User: How can a nanobody grip a site made largely of small aliphatic side chains, prolines and loop backbone, where burying a polar group without a partner is costly? The target is the molybdopterin synthase sulfur carrier subunit from a Hyphomonadaceae bacterium.

Target: MAQFNVEIELYGAFRDFQQSGNIMLRLPIGANLAAIKAEFIAALKSHDPEFDSEALVEVSAFADDCTILGANYSLAGDAKLAILPPVNGG

Starting nanobody: QVQLVETGGGLVQAGGSLRLSCAASGSISDYNLLGWFRQAPGKEREFVATIVVIGDPTYYADSVKGRFTISRDNGKNMVYLQMHSLKPEDTAIYYCAASYNYEAFDTVPGWYWGQGTQVTVSS

Here is the predicted structure of the unmutated complex.
Amino acid sequence: MAQFNVEIELYGAFRDFQQSGNIMLRLPIGANLAAIKAEFIAALKSHDPEFDSEALVEVSAFADDCTILGANYSLAGDAKLAILPPVNGG
Amino acid sequence: QVQLVETGGGLVQAGGSLRLSCAASGSISDYNLLGWFRQAPGKEREFVATIVVIGDPTYYADSVKGRFTISRDNGKNMVYLQMHSLKPEDTAIYYCAASYNYEAFDTVPGWYWGQGTQVTVSS
């Protein structure tokens, strides 16, 4: 199965989990937002075993350089995304 | 409910510049998104620019990228659209907008709208 690099730039409260830069994920072709969120959570837990903000990830938006990704998103290549938490937090 | 009031529209020659301002009745820092849309006569309202309040990343329609800049000033509670290199096809009513919903982003549903300000670009 084809695998792609997905780089996640951290915004707002997510910057508290950043140690050395953006979070790098490996995801298969056709991955949807749910899969990206799950892999992002796994990466943060690997970096910080005490990570407990899964609910914040679930209510956050992911954006590329053009738009905020919607429910019909399907990964088709390497991507650079930003994770955007709500202003009032979660 | 937030009220948004645009100013700074007017008549400008092609190649010219304008800065649109948007005053808000409530704190703009409470929204996830602030934006500008426009509507030319006989056309649907279209996305121009969005600024995400968290961290201030900005997004632009392809037709305005490189020429327009969205910004905000929390101290003055203002949203701005700086427009350069204006073209006749930029002629439209420009609307300031605010949203709590990230899915609104570049689509018309889900925004609180201003009253609009006319921008007319003569050749």

Reply: It has to balance nonpolar fit against hydrogen bonding. Every structure and effect described here comes from computer prediction rather than measurement. Numbering is sequential along each chain, with no antibody scheme. Each design edits the best nanobody so far, called the reference, and is compared with it.

User: What does Y102W/F105V do in CDR3? Tyr102 touches target Ala61, Ile68, Leu84 and Pro85, hydrogen-bonding to that proline's backbone. Phe105 lies against target Thr67 and Ile68.

Reply: It is predicted to diminish binding, and no reliable pose emerges. Tryptophan lacks the tyrosine hydroxyl and valine covers less surface than phenylalanine, so either edit could be responsible.

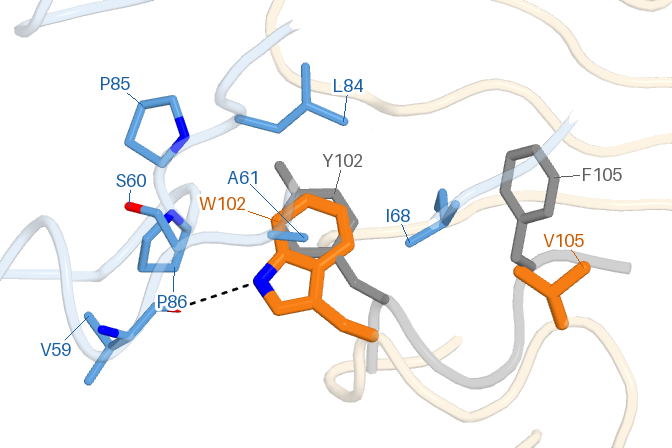
Y102W/F105V near target Ala61, Ile68, Leu84 and Pro85, with old side chains gray, new ones orange and target residues blue. Only one of the repeated predictions is pictured each time, with dashes for its possible hydrogen bonds; the discussion ignores those that don't recur across predictions.

User: And P57Y/F105M? Pro57 in CDR2 has no consistent target contact, while Phe105 meets target Thr67 and Ile68.

Reply: This pair is also predicted to diminish binding. Its placement is uncertain, so I cannot separate the added bulk at 57 from the lost ring at 105.

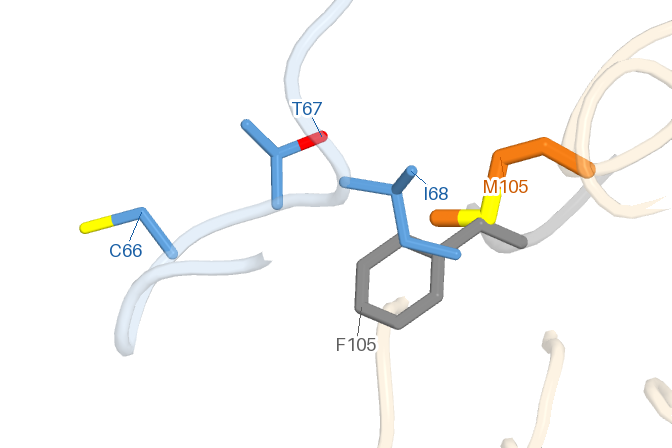
F105M beside target Cys66, Thr67 and Ile68.

User: What about Y31I/N32H in CDR1? Tyr31 grazes target Val87, and Asn32 hydrogen-bonds to that valine's backbone.

Reply: Predicted binding diminishes sharply, with no dependable pose. Histidine may not reproduce the amide's bonding geometry, though Y31I could contribute.

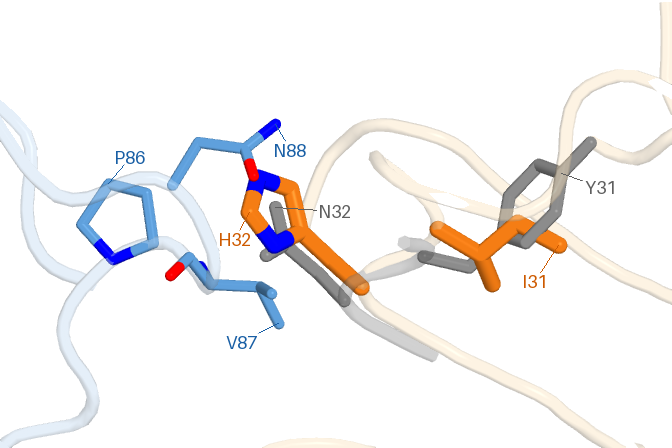
Y31I/N32H laid onto the reference pose, near target Pro86, Val87 and Asn88.

User: What if N32F alone replaces that partner of target Val87?

Reply: One edit is enough to greatly diminish predicted binding. The pose is unresolved, but a phenyl ring cannot replace an amide's hydrogen bond and may be too bulky here.

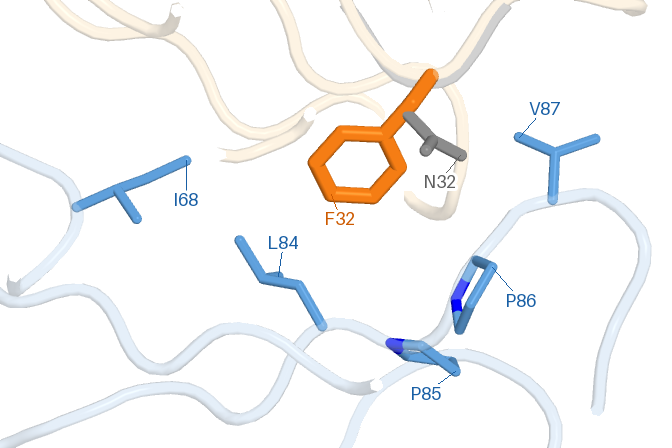
N32F overlaid on the reference pose, near target Pro85, Pro86 and Val87.

User: How does D106K fare? Asp106 in CDR3 makes no lasting target contact.

Reply: It is predicted to boost binding and becomes the reference. Lys106 only brushes target Cys66 and Thr67, and binder Tyr102 loses contact with target Ile68. The contacts explain little, but reversing the charge may suit a target loop carrying Asp64 and Asp65.

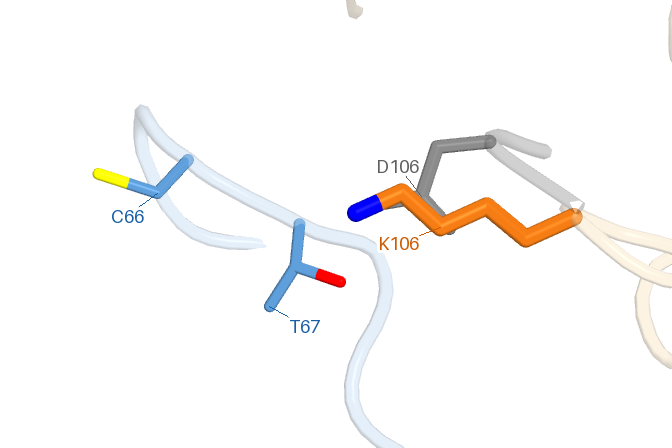
D106K beside target Cys66 and Thr67.

User: What about S29W/N32W? Ser29 in CDR1 skims target Val87, whose backbone bonds to binder Asn32.

Reply: Modelled binding diminishes steeply, and the nanobody has no clear placement. Two indoles may crowd the target loop, besides removing the amide's bond.

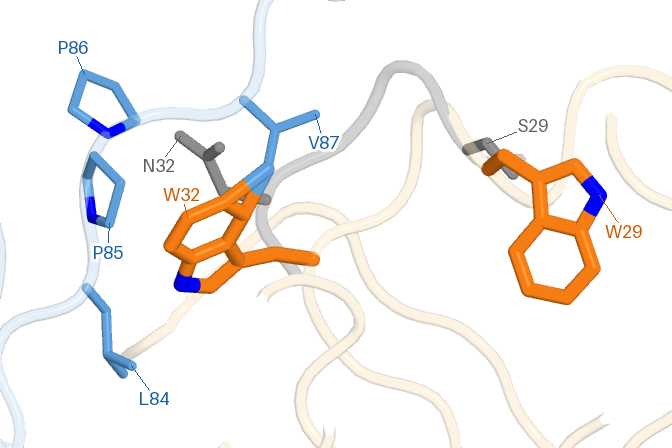
S29W/N32W near target Leu84, Pro85, Pro86 and Val87.

User: And P57L/F105Y? Pro57 has no regular partner, and Phe105 rests on target Thr67 and Ile68.

Reply: Together they are predicted to boost binding, and both join D106K in the reference. Leu57 reaches target Tyr11 and Leu84. Tyr105 keeps the ring's contacts and adds a hydrogen bond to the backbone of target Ile68. Binder Ile54 and Tyr102 gain contact with target Pro85 and Ile68, respectively. Extra nonpolar burial and the new bond could both help.

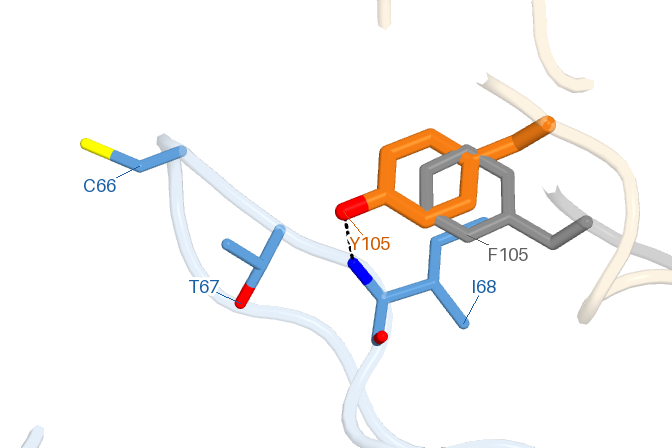
F105Y beside target Cys66, Thr67 and Ile68.

User: What does N32Q do to the amide that bonds to target Val87?

Reply: Lengthening it is predicted to diminish binding. Gln32 lies against target Pro86 and Val87 without the hydrogen bond, and binder Val53 loses its contact with that valine. The extra methylene probably puts the amide out of register.

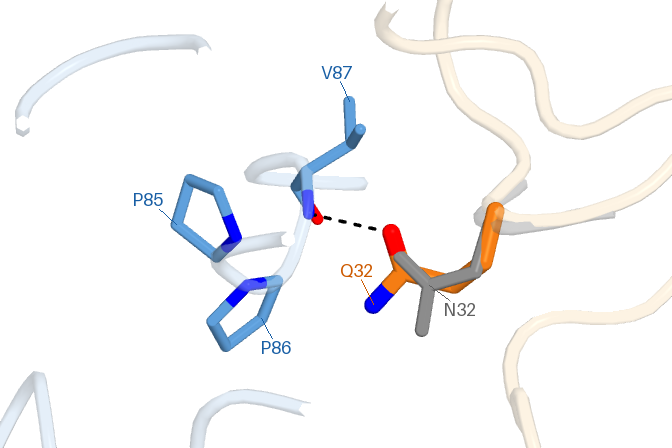
N32Q near target Pro85, Pro86 and Val87.

User: How about L33Y/I54V? Leu33 in CDR1 lightly touches target Ile68, and Ile54 in CDR2 sits against target Tyr11, Pro85 and Val87.

Reply: This design is predicted to diminish binding severely. Without a trustworthy pose the cause stays open: tyrosine might crowd the interface, or valine might leave a gap.

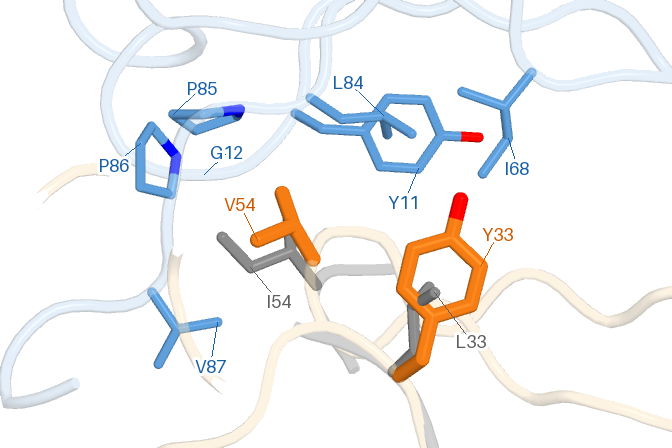
L33Y/I54V laid onto the reference pose, near target Tyr11, Ile68, Pro85 and Val87.

User: And N32W by itself, where Asn32 bonds to the backbone of target Val87?

Reply: Expected binding diminishes greatly, and no pose is well supported. Tryptophan here is thus unfavorable even without S29W, consistent with a need for a short polar side chain.

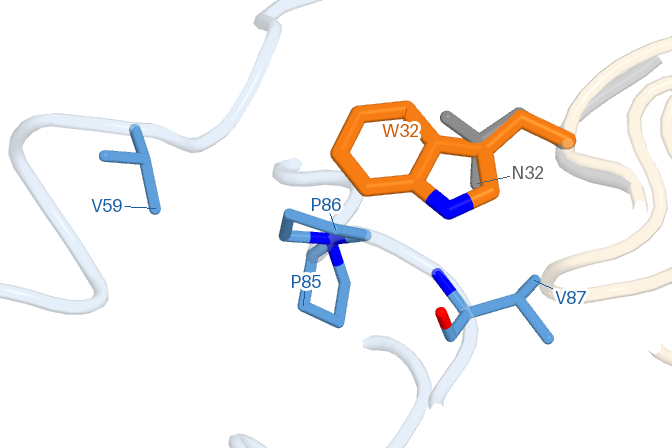
N32W overlaid on the reference pose, near target Pro85, Pro86 and Val87.

User: What about G55K/Y102H? Gly55 in CDR2 grazes target Tyr11. Tyr102 touches target Ala61, Ile68 and Leu84 and bonds to the backbone of target Pro85.

Reply: The pair is predicted to diminish binding sharply, leaving the pose uncertain. Histidine may be too short for that bond, or losing glycine may strain CDR2.

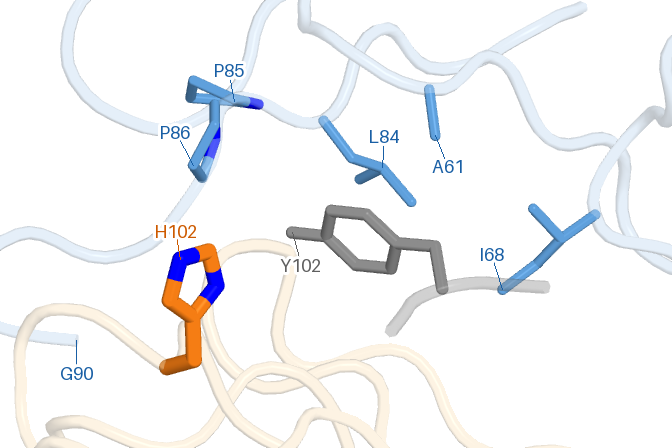
Y102H laid onto the reference pose, near target Ala61, Ile68, Leu84 and Pro85.

User: What happens with V108P/P109D? Neither Val108 nor Pro109 in CDR3 consistently touches the target.

Reply: These edits are predicted to boost binding, so both enter the reference. Neither new residue makes a stable target contact. Binder Tyr105 switches its hydrogen bond from target Ile68 to Thr67, and binder Tyr102 leaves target Ile68. Moving the proline may reshape CDR3, but the contacts alone do not explain the gain.

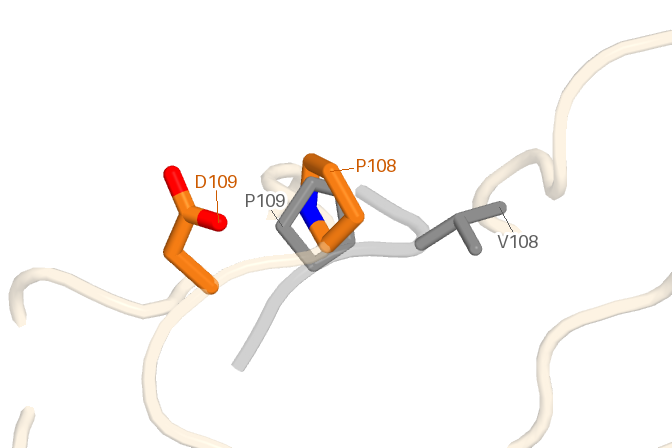
V108P/P109D, with no target residue close enough to draw.

User: And the reversion L57P? Leu57 currently touches target Tyr11 and Leu84.

Reply: Restoring proline is predicted to diminish binding. Both contacts disappear, as does one between binder Ile54 and target Gly12. This isolates a contribution from leucine, probably through covering that nonpolar patch.

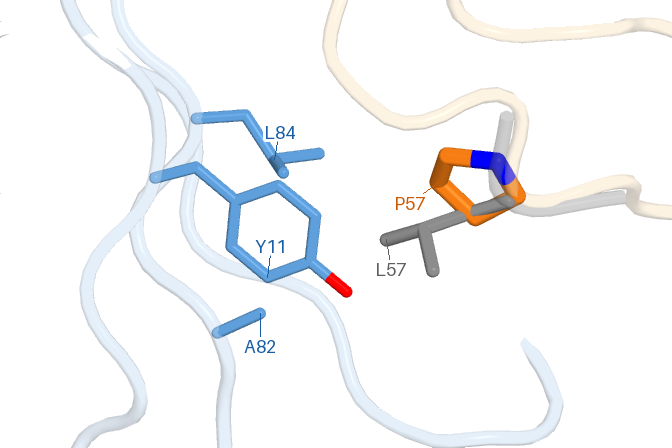
L57P near target Tyr11, Ala82 and Leu84.

User: What if L57Y replaces the same leucine against target Tyr11 and Leu84?

Reply: Predicted binding diminishes by a wide margin. Tyr57 keeps both contacts, adds target Ala82 and hydrogen-bonds to target Tyr11. However, binder Val52 loses target Leu84, and binder Ile54 loses target Gly12. The ring may displace its neighbors, so more contacts at one position need not improve the whole interface.

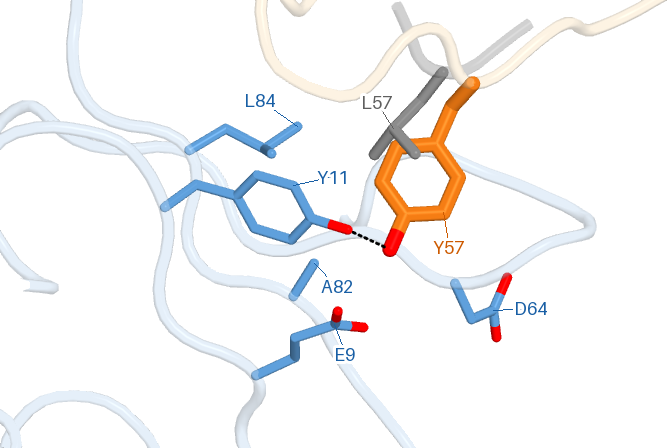
L57Y near target Tyr11, Asp64, Ala82 and Leu84.

User: How about L57A/Y105N? Leu57 covers target Tyr11 and Leu84, while Tyr105 rests on target Thr67 and Ile68, bonding to the threonine.

Reply: Shrinking both is predicted to diminish binding greatly. Ala57 has no lasting contact. Asn105 touches target Ile68 and bonds to its backbone, but loses the threonine. Binder Leu33 gains contact with that isoleucine as binder Tyr59 loses it, and binder Ile54 leaves target Gly12. A hydrogen bond apparently cannot offset so much lost packing.

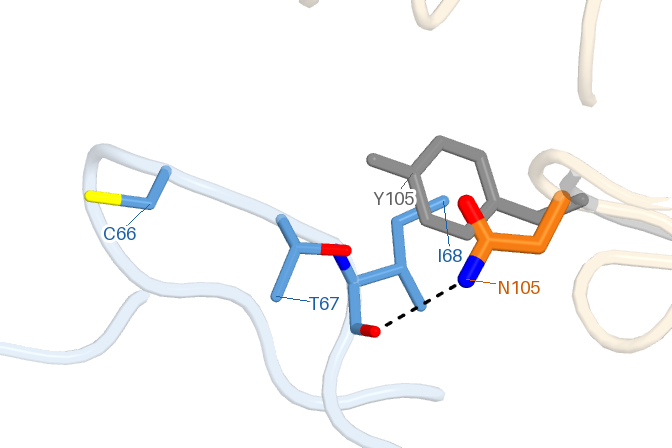
Y105N beside target Cys66, Thr67 and Ile68.

User: And Y59V/Y102V? Tyr59 in CDR2 lies along target Cys66, Thr67 and Ile68, and Tyr102 meets target Ala61, Leu84 and Pro85. They bond to the target backbone at Asp64 and Pro85, respectively.

Reply: Computed binding diminishes heavily, with no reliable placement. Valine has neither tyrosine's reach nor its hydroxyl, which could matter at either position.

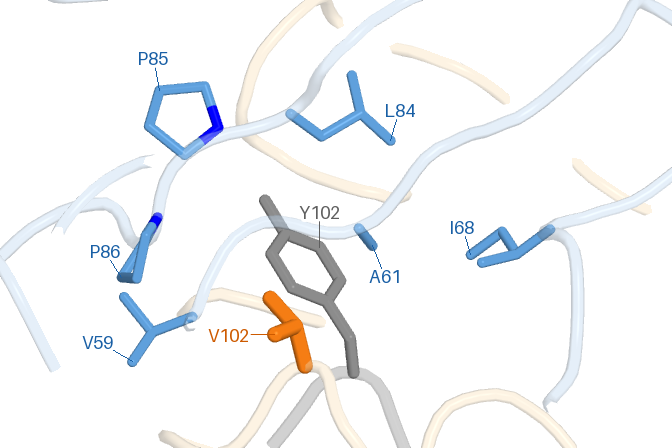
Y102V overlaid on the reference pose, near target Ala61, Leu84 and Pro85.

User: What about N32I/Y102V? Asn32 touches target Pro86 and bonds to target Val87, while Tyr102 has the contacts just described.

Reply: This too is predicted to diminish binding sharply, and the pose is unresolved. Neither new side chain can hydrogen-bond, so two links to the target backbone are probably lost together.

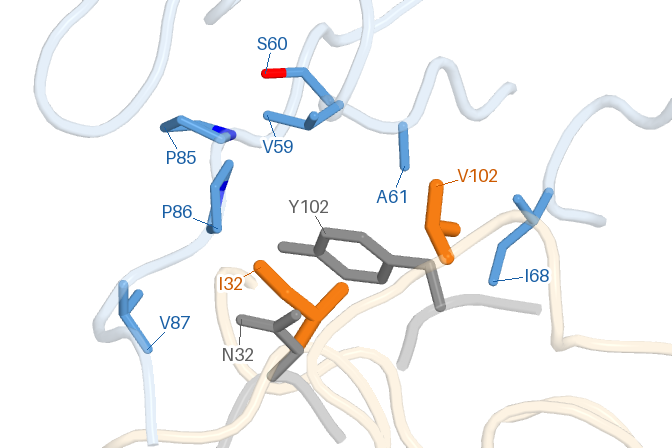
N32I/Y102V near target Ala61, Pro85, Pro86 and Val87.

User: And V52T/Y102F? Val52 in CDR2 touches target Leu84. Tyr102 meets target Ala61, Leu84 and Pro85, with its bond to that proline's backbone.

Reply: The pair is predicted to diminish binding greatly. Thr52 still touches target Leu84. Phe102 meets target Ala61, Ile68 and Leu84 but loses both contact and bond with the proline, and binder Ile54 loses target Gly12. The missing hydroxyl is a plausible cause, though placing polar threonine against leucine may also be costly.

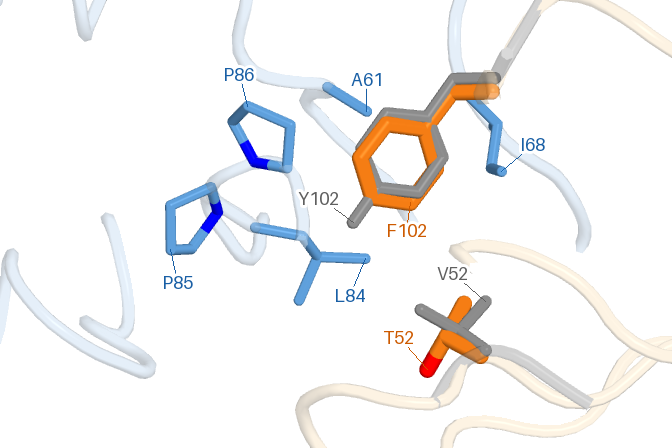
V52T/Y102F near target Ala61, Ile68, Leu84 and Pro85.

User: Which design is best overall?

Reply: The one carrying P57L/F105Y/D106K/V108P/P109D. These edits are predicted to boost binding greatly over the start, with a confidently modelled interface.

Final nanobody: QVQLVETGGGLVQAGGSLRLSCAASGSISDYNLLGWFRQAPGKEREFVATIVVIGDLTYYADSVKGRFTISRDNGKNMVYLQMHSLKPEDTAIYYCAASYNYEAYKTPDGWYWGQGTQVTVSS

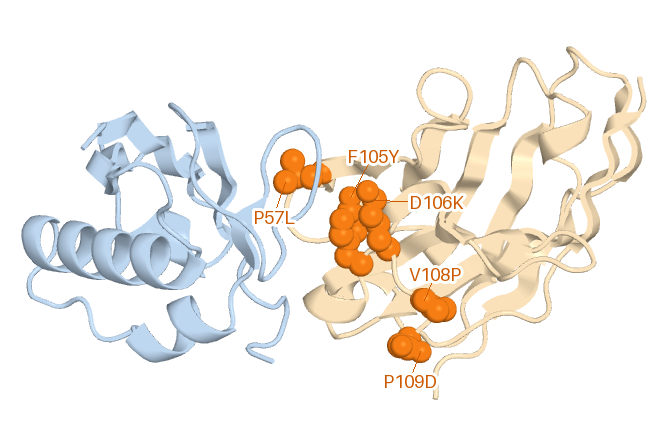
The final complex, with the target pale blue, the binder pale orange and side chains that differ from the start as orange spheres.

User: So what does this target want from a binder?

Reply: The predictions favor close nonpolar packing combined with well-placed hydrogen bonds. Binder Asn32 and Tyr102 bond to the target backbone at Val87 and Pro85, suggesting a short amide at 32 and a hydroxyl-bearing ring at 102. Aliphatic Val52, Val53, Ile54 and Leu57 in CDR2 cover the target patch around Tyr11, Leu84 and Val87. Binder Tyr59 and Tyr105 offer both rings and hydrogen bonds to the target loop from Asp64 to Ile68. Outside this core, the predictions favor binder Lys106 and the Pro108/Asp109 pair.

They argue against longer or aromatic side chains at 32, and against proline or tyrosine at 57. They also disfavor replacing Tyr102 or removing the ring at 59 or 105, although that evidence comes only from paired edits.